Mutating a minibinder against a bacterial DUF559 domain-containing protein

Target sequence: MTRLEMIVLNRIERAGLPIPRKEYHFHPERKWRFDFAYPDKKIAIECEGAVWTRGRHTRGAGFIGDCQKYNAAQLLGWKVLRYSSDMIDEVGKDLKIFFKR

Starting binder: QEESEEVKPHSEEEKEKYRADFEEFYAEFKKFLEEENFPPLTKKEKDRLFDIFIEFVKEFGGWRDFRDFWLGEGGEEDYLAILRVMLRLAKQ

All structures and binding outcomes here are computed predictions, not measurements.

1. The starting design is the template, and it takes E to A at position 55, E to S at 77, R to L at 88 and L to I at 89. Honestly, the mutant looks like a step backward in predicted binding. Binder A55 loses the hydrogen bond to the target's M1 backbone, and S77 loses the salt bridge to target R14. L88 still lies against target I19 but cannot pair with E13 or bond to the L17 backbone. These polar losses probably share the blame.

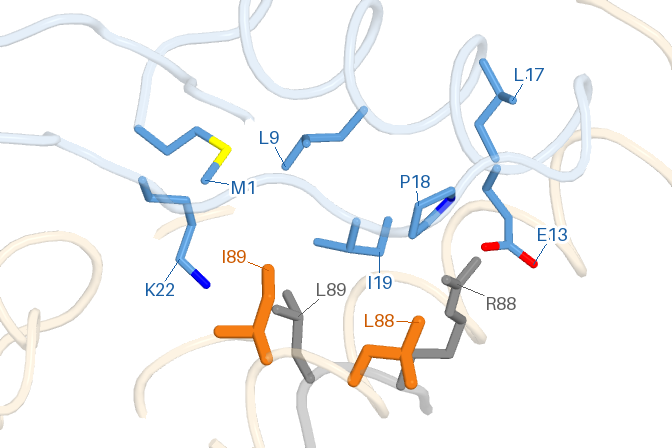
R to L at 88 and L to I at 89 near target M1, L9, E13, L17 and I19, with old side chains gray, new ones orange and target residues blue. Each close-up shows one of several predicted models, with close polar atoms joined by dashes; some don't hold up in repeat predictions, and the text doesn't count them.

2. If E to K at position 5, F to L at 69, E to D at 77 and R to K at 84 are introduced, the predicted verdict for binding is impairment. Binder K5 gains a backbone hydrogen bond with target K22 but sits near the like-charged R33. L69 loses contact with target I7, D77 forms no salt bridge with R14, and binder E55 lets go of target M1. The losses seem to outweigh the gain.

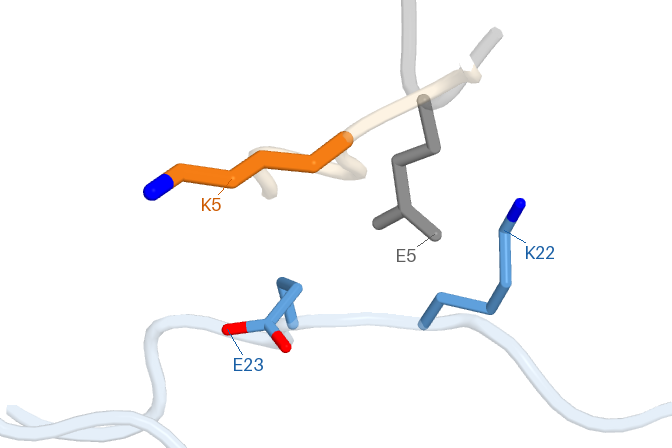
E to K at 5 beside target K22 and E23, with the old binder overlaid on the new pose.

3. E to N at position 3, with I to M at 82, appears beneficial to predicted binding. Binder E3 has no stable partner, whereas N3 rests against target Y24 and H25 and hydrogen-bonds to the H25 backbone. Its loop neighbors S4 and E5 also engage, along target R21 to E23. In helix 4, M82 turns a glancing contact with target N10 into a fuller one. Either mutation could be responsible, and both enter the template.

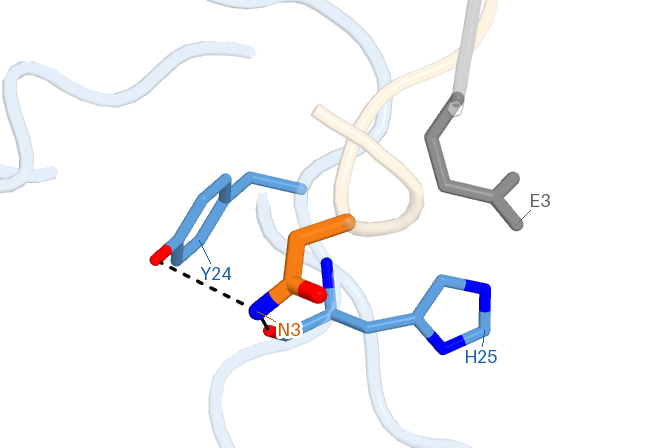
E to N at 3 beside target Y24 and H25, with the old binder overlaid on the new pose.

4. Judged against the new template, the variant with S to K at position 4 and W to I at 70 has a far looser predicted hold. Binder W70 spans target M6, I7 and N10, and the smaller isoleucine holds none of them. K4 loses serine's hydrogen bond to target R21, and the loop's backbone pairing with K22 and H25 breaks. Either region could account for the drop.

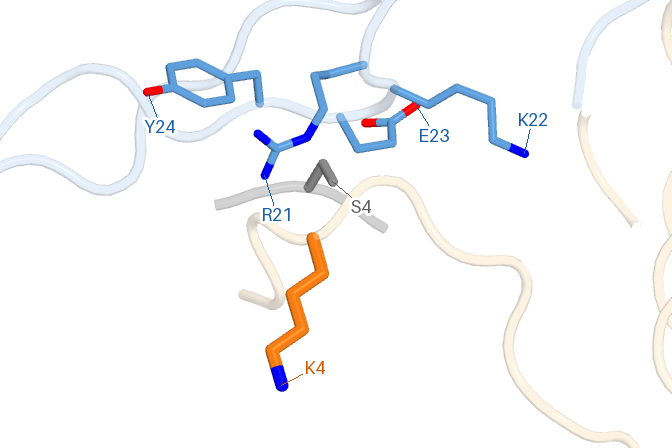
S to K at 4 beside target R21 through Y24.

5. This round makes F to M at position 69 and W to L at 70. Honestly, the prediction looks like a large step backward. The template's aromatic pair in helix 3 covers target M6, I7 and N10, while M69 only grazes R3 and L70 only grazes N10. This largely hydrophobic patch seems to need broad rings more than just nonpolar side chains.

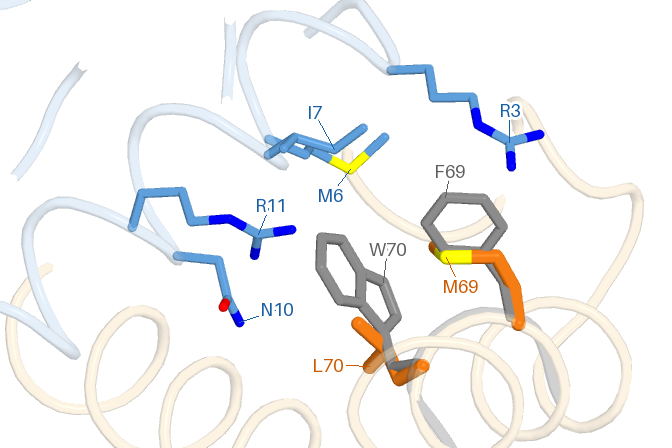
F to M at 69 and W to L at 70 near target R3, M6, I7 and N10.

6. With S to H at position 4, R to N at 84, V to M at 85 and R to N at 88, the computed verdict is severe impairment. Binder N84 hydrogen-bonds to target E13, but the arginines' salt bridges to it are gone, and M85 keeps target L9 while losing E13. H4 also gives up the hydrogen bond to target R21. Removing positive charge around E13 is a plausible part of the cost.

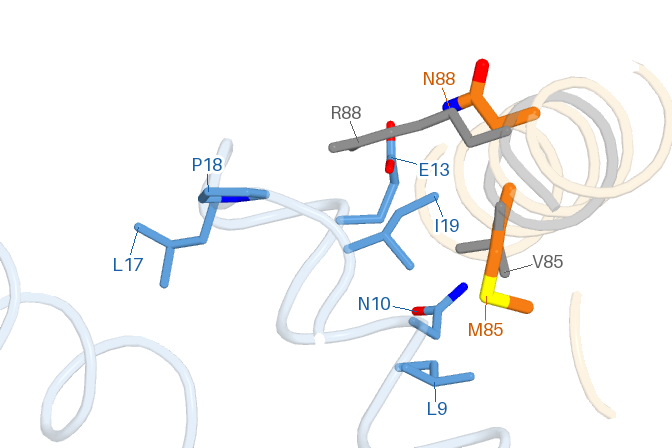
R to N at 88 and V to M at 85 near target L9, E13, L17 and I19.

7. F to E at position 60, with F to L at 69, appears detrimental to modelled binding. Binder E60 gains a salt bridge with target R3 but abandons M6, and L69 contacts target R3 in place of I7. The new charge pair apparently does not repay the lost hydrophobic cover.

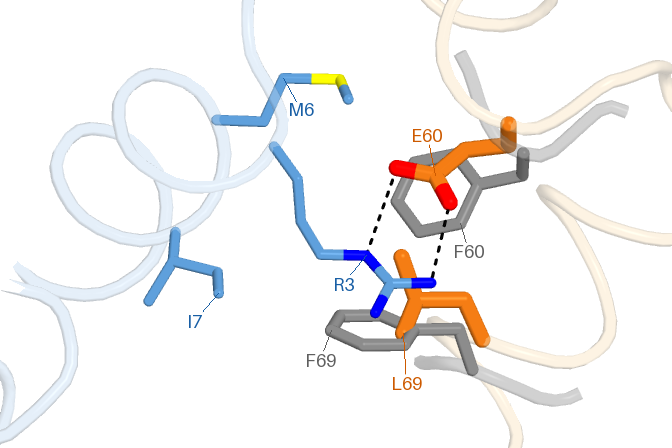
F to E at 60 and F to L at 69 near target R3, M6 and I7.

8. Judged against the template, the variant with E to D at position 77 and R to K at 88 is predicted to hold neither more firmly nor more loosely. Binder K88 keeps the salt bridge to target E13 and the contact with I19, dropping the bond to the L17 backbone. The shorter D77 only skims target R14. Both lost interactions look dispensable here, and the template stays as it is.

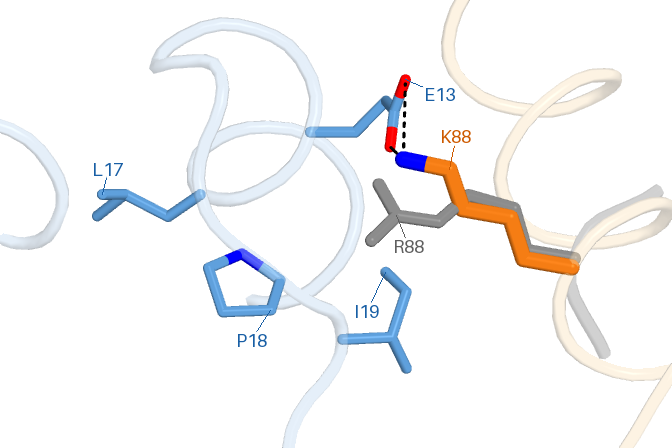
R to K at 88 near target E13, L17 and I19.

9. The mutations are F to V at position 66 and L to A at 89. Honestly, this mutant looks like a major setback in the model. Binder F66 only brushes target M6, and V66 has no lasting contact. Position 89 touches target I19 lightly either way, while binder E55 loses its bond to target M1. These contacts do not explain so large a drop, though the bulkier residues may support the binder's own fold.

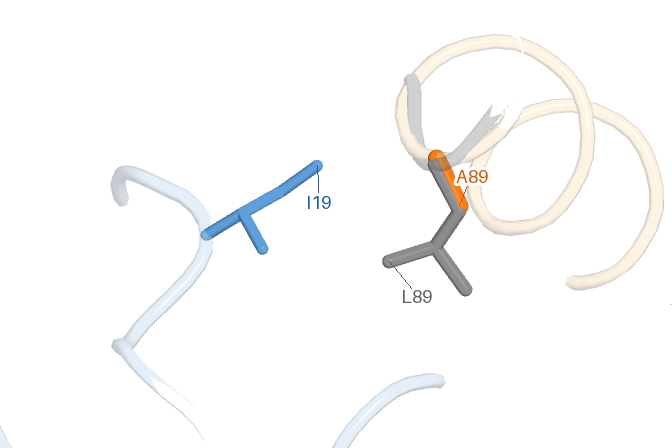
L to A at 89 beside target I19.

10. If F to W at position 60, R to F at 84, R to L at 88 and Q to E at 92 are introduced, binding is expected to suffer badly. Binder W60 retains target R3 and M6, and E92 adds a salt bridge to K22. However, F84 and L88 cannot complement the charge of target E13, and binder N3 detaches from target Y24 and H25. As in round 6, an unpaired E13 and a loosened loop are both suspects.

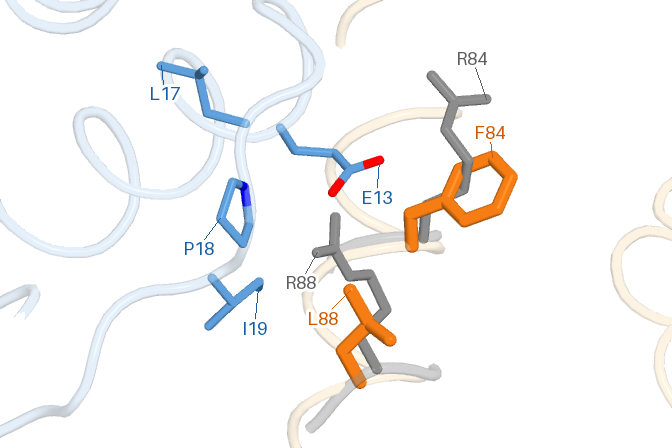
R to L at 88 and R to F at 84 near target E13, L17 and I19.

11. Together, Q to L at position 1, F to L at 60, M to L at 82 and R to Q at 88 appear harmful to predicted binding. Binder L60 preserves the contacts with target R3 and M6, but L82 scarcely reaches N10, and Q88 offers E13 a hydrogen bond in place of a salt bridge. Binder D78 also loses its bridge to target R11. Several modest losses may be adding up.

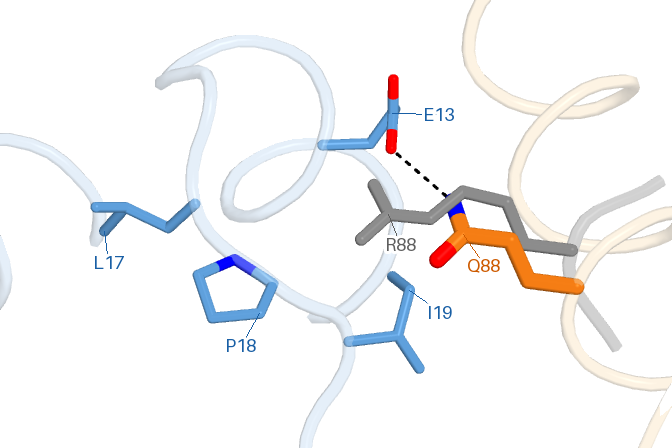
R to Q at 88 near target E13, L17 and I19.

12. Next come F to L at position 56, E to Y at 77, D to G at 78 and R to Q at 84. Against the template, the computed hold is far looser. Binder L56 still meets target M1 and M6, but the other mutations remove salt bridges to target R11, R14 and E13. A new bridge from binder E73 to target R11 seems too little to restore the charge match along this helix.

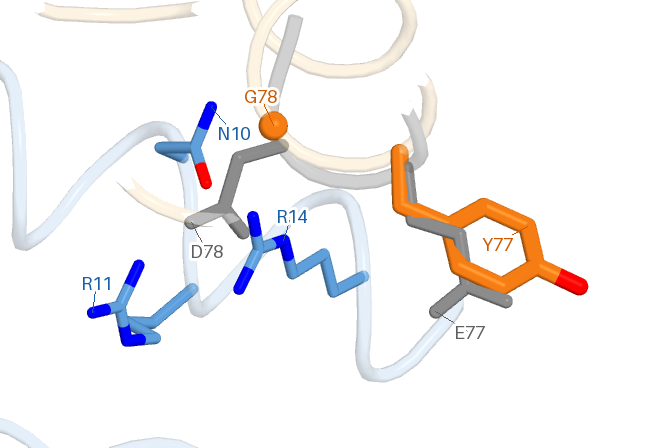
D to G at 78 and E to Y at 77 near target N10, R11 and R14.

13. This round tries E to D at position 6 and F to M at 60. Honestly, the prediction looks like a wash, and neither is kept. Binder position 6 stays off the interface, and M60 lies against target R3 and M6 as phenylalanine does. A flexible hydrophobic chain apparently serves here as well as a ring.

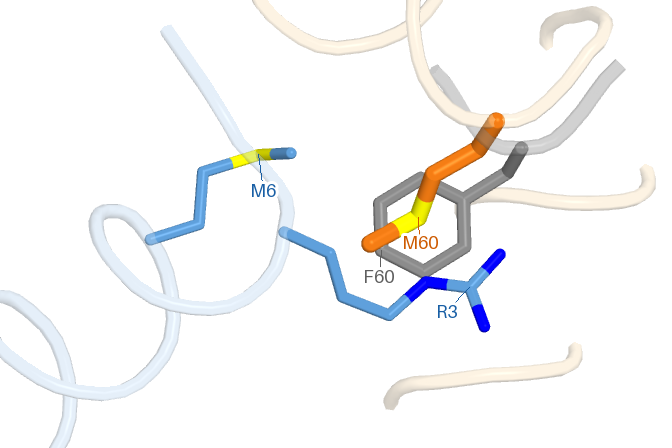
F to M at 60 beside target R3 and M6.

14. If E to F at position 55 and W to F at 70 are introduced, the modelled verdict is impairment. Binder F55 still touches target M1, but its side chain cannot make the hydrogen bond. F70 keeps target M6 and N10 and loses I7, suggesting that the smaller ring only partly replaces tryptophan. The two effects cannot be separated.

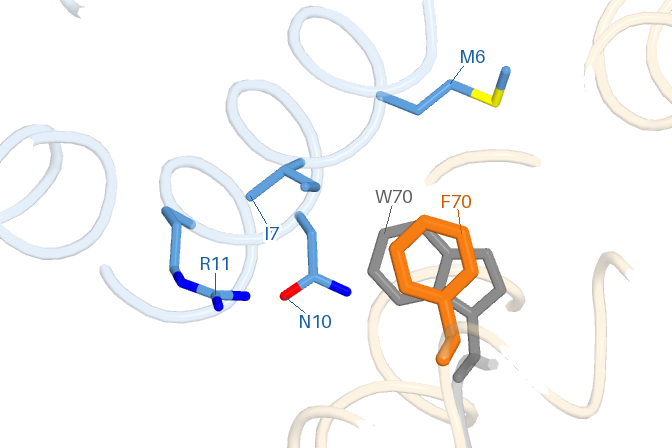
W to F at 70 near target M6, I7, N10 and R11.

15. The combination of E to M at position 2, N to H at 3, E to A at 59 and F to L at 66 appears detrimental to computed binding. Binder H3 retains the hydrogen bonds to target H25 but no longer nestles against it. A59 keeps target M6 and loses T2 and R3, while M2 and L66 make no stable contact. Contacts with target M1, N10 and L17 also lapse elsewhere, so the cost may be spread widely.

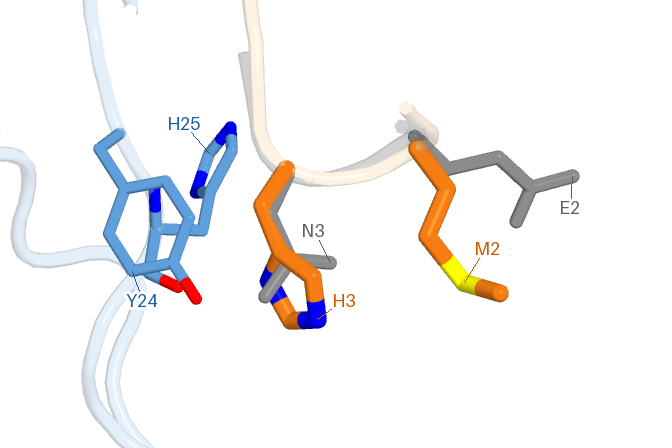
N to H at 3 and E to M at 2 near target Y24 and H25.

16. Judged against the template, the variant with D to E at position 21, I to V at 52, E to L at 73 and R to K at 88 has a firmer predicted hold. Binder E21 and V52 stay off the interface, L73 newly brushes target I7 and R11, and binder V85 now reaches target I19. K88 behaves as in round 8. These small shifts do not clearly explain the gain, and all four mutations are carried forward.

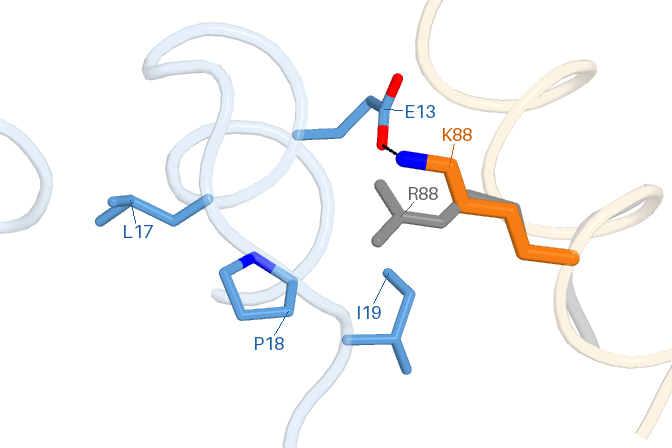
R to K at 88 near target E13, L17, P18 and I19.

The best design combines rounds 3 and 16 and is predicted to bind better than the start: QENSEEVKPHSEEEKEKYRAEFEEFYAEFKKFLEEENFPPLTKKEKDRLFDVFIEFVKEFGGWRDFRDFWLGLGGEEDYLAMLRVMLKLAKQ

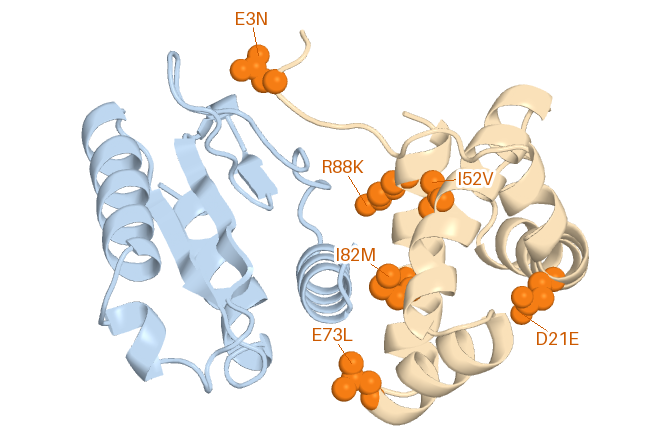
The final complex, with the target pale blue, the binder pale orange and side chains that differ from the start as orange spheres.

The predictions favor hydrophobic cover of target M1, M6 and I7 by binder F56, F60, F69 and W70, flanked by E55 and E59. Methionine appears acceptable at 60, but every variant that shrinks 66, 69 or 70 fares worse.

They also favor matched charges along binder helix 4: an acid at 78 facing target R11 and R14, and lysine or arginine at 88 facing target E13, supported by binder M82, R84 and V85. In the binder's N-terminal loop, small polar N3 and S4 go with backbone pairing to target K22 and H25.

The changes to avoid are neutral residues at binder position 88, bulky ones at 4, an acid at 60, and removal of the acids at 77 and 78 together. Every round changes several residues, so each single-position preference remains an inference.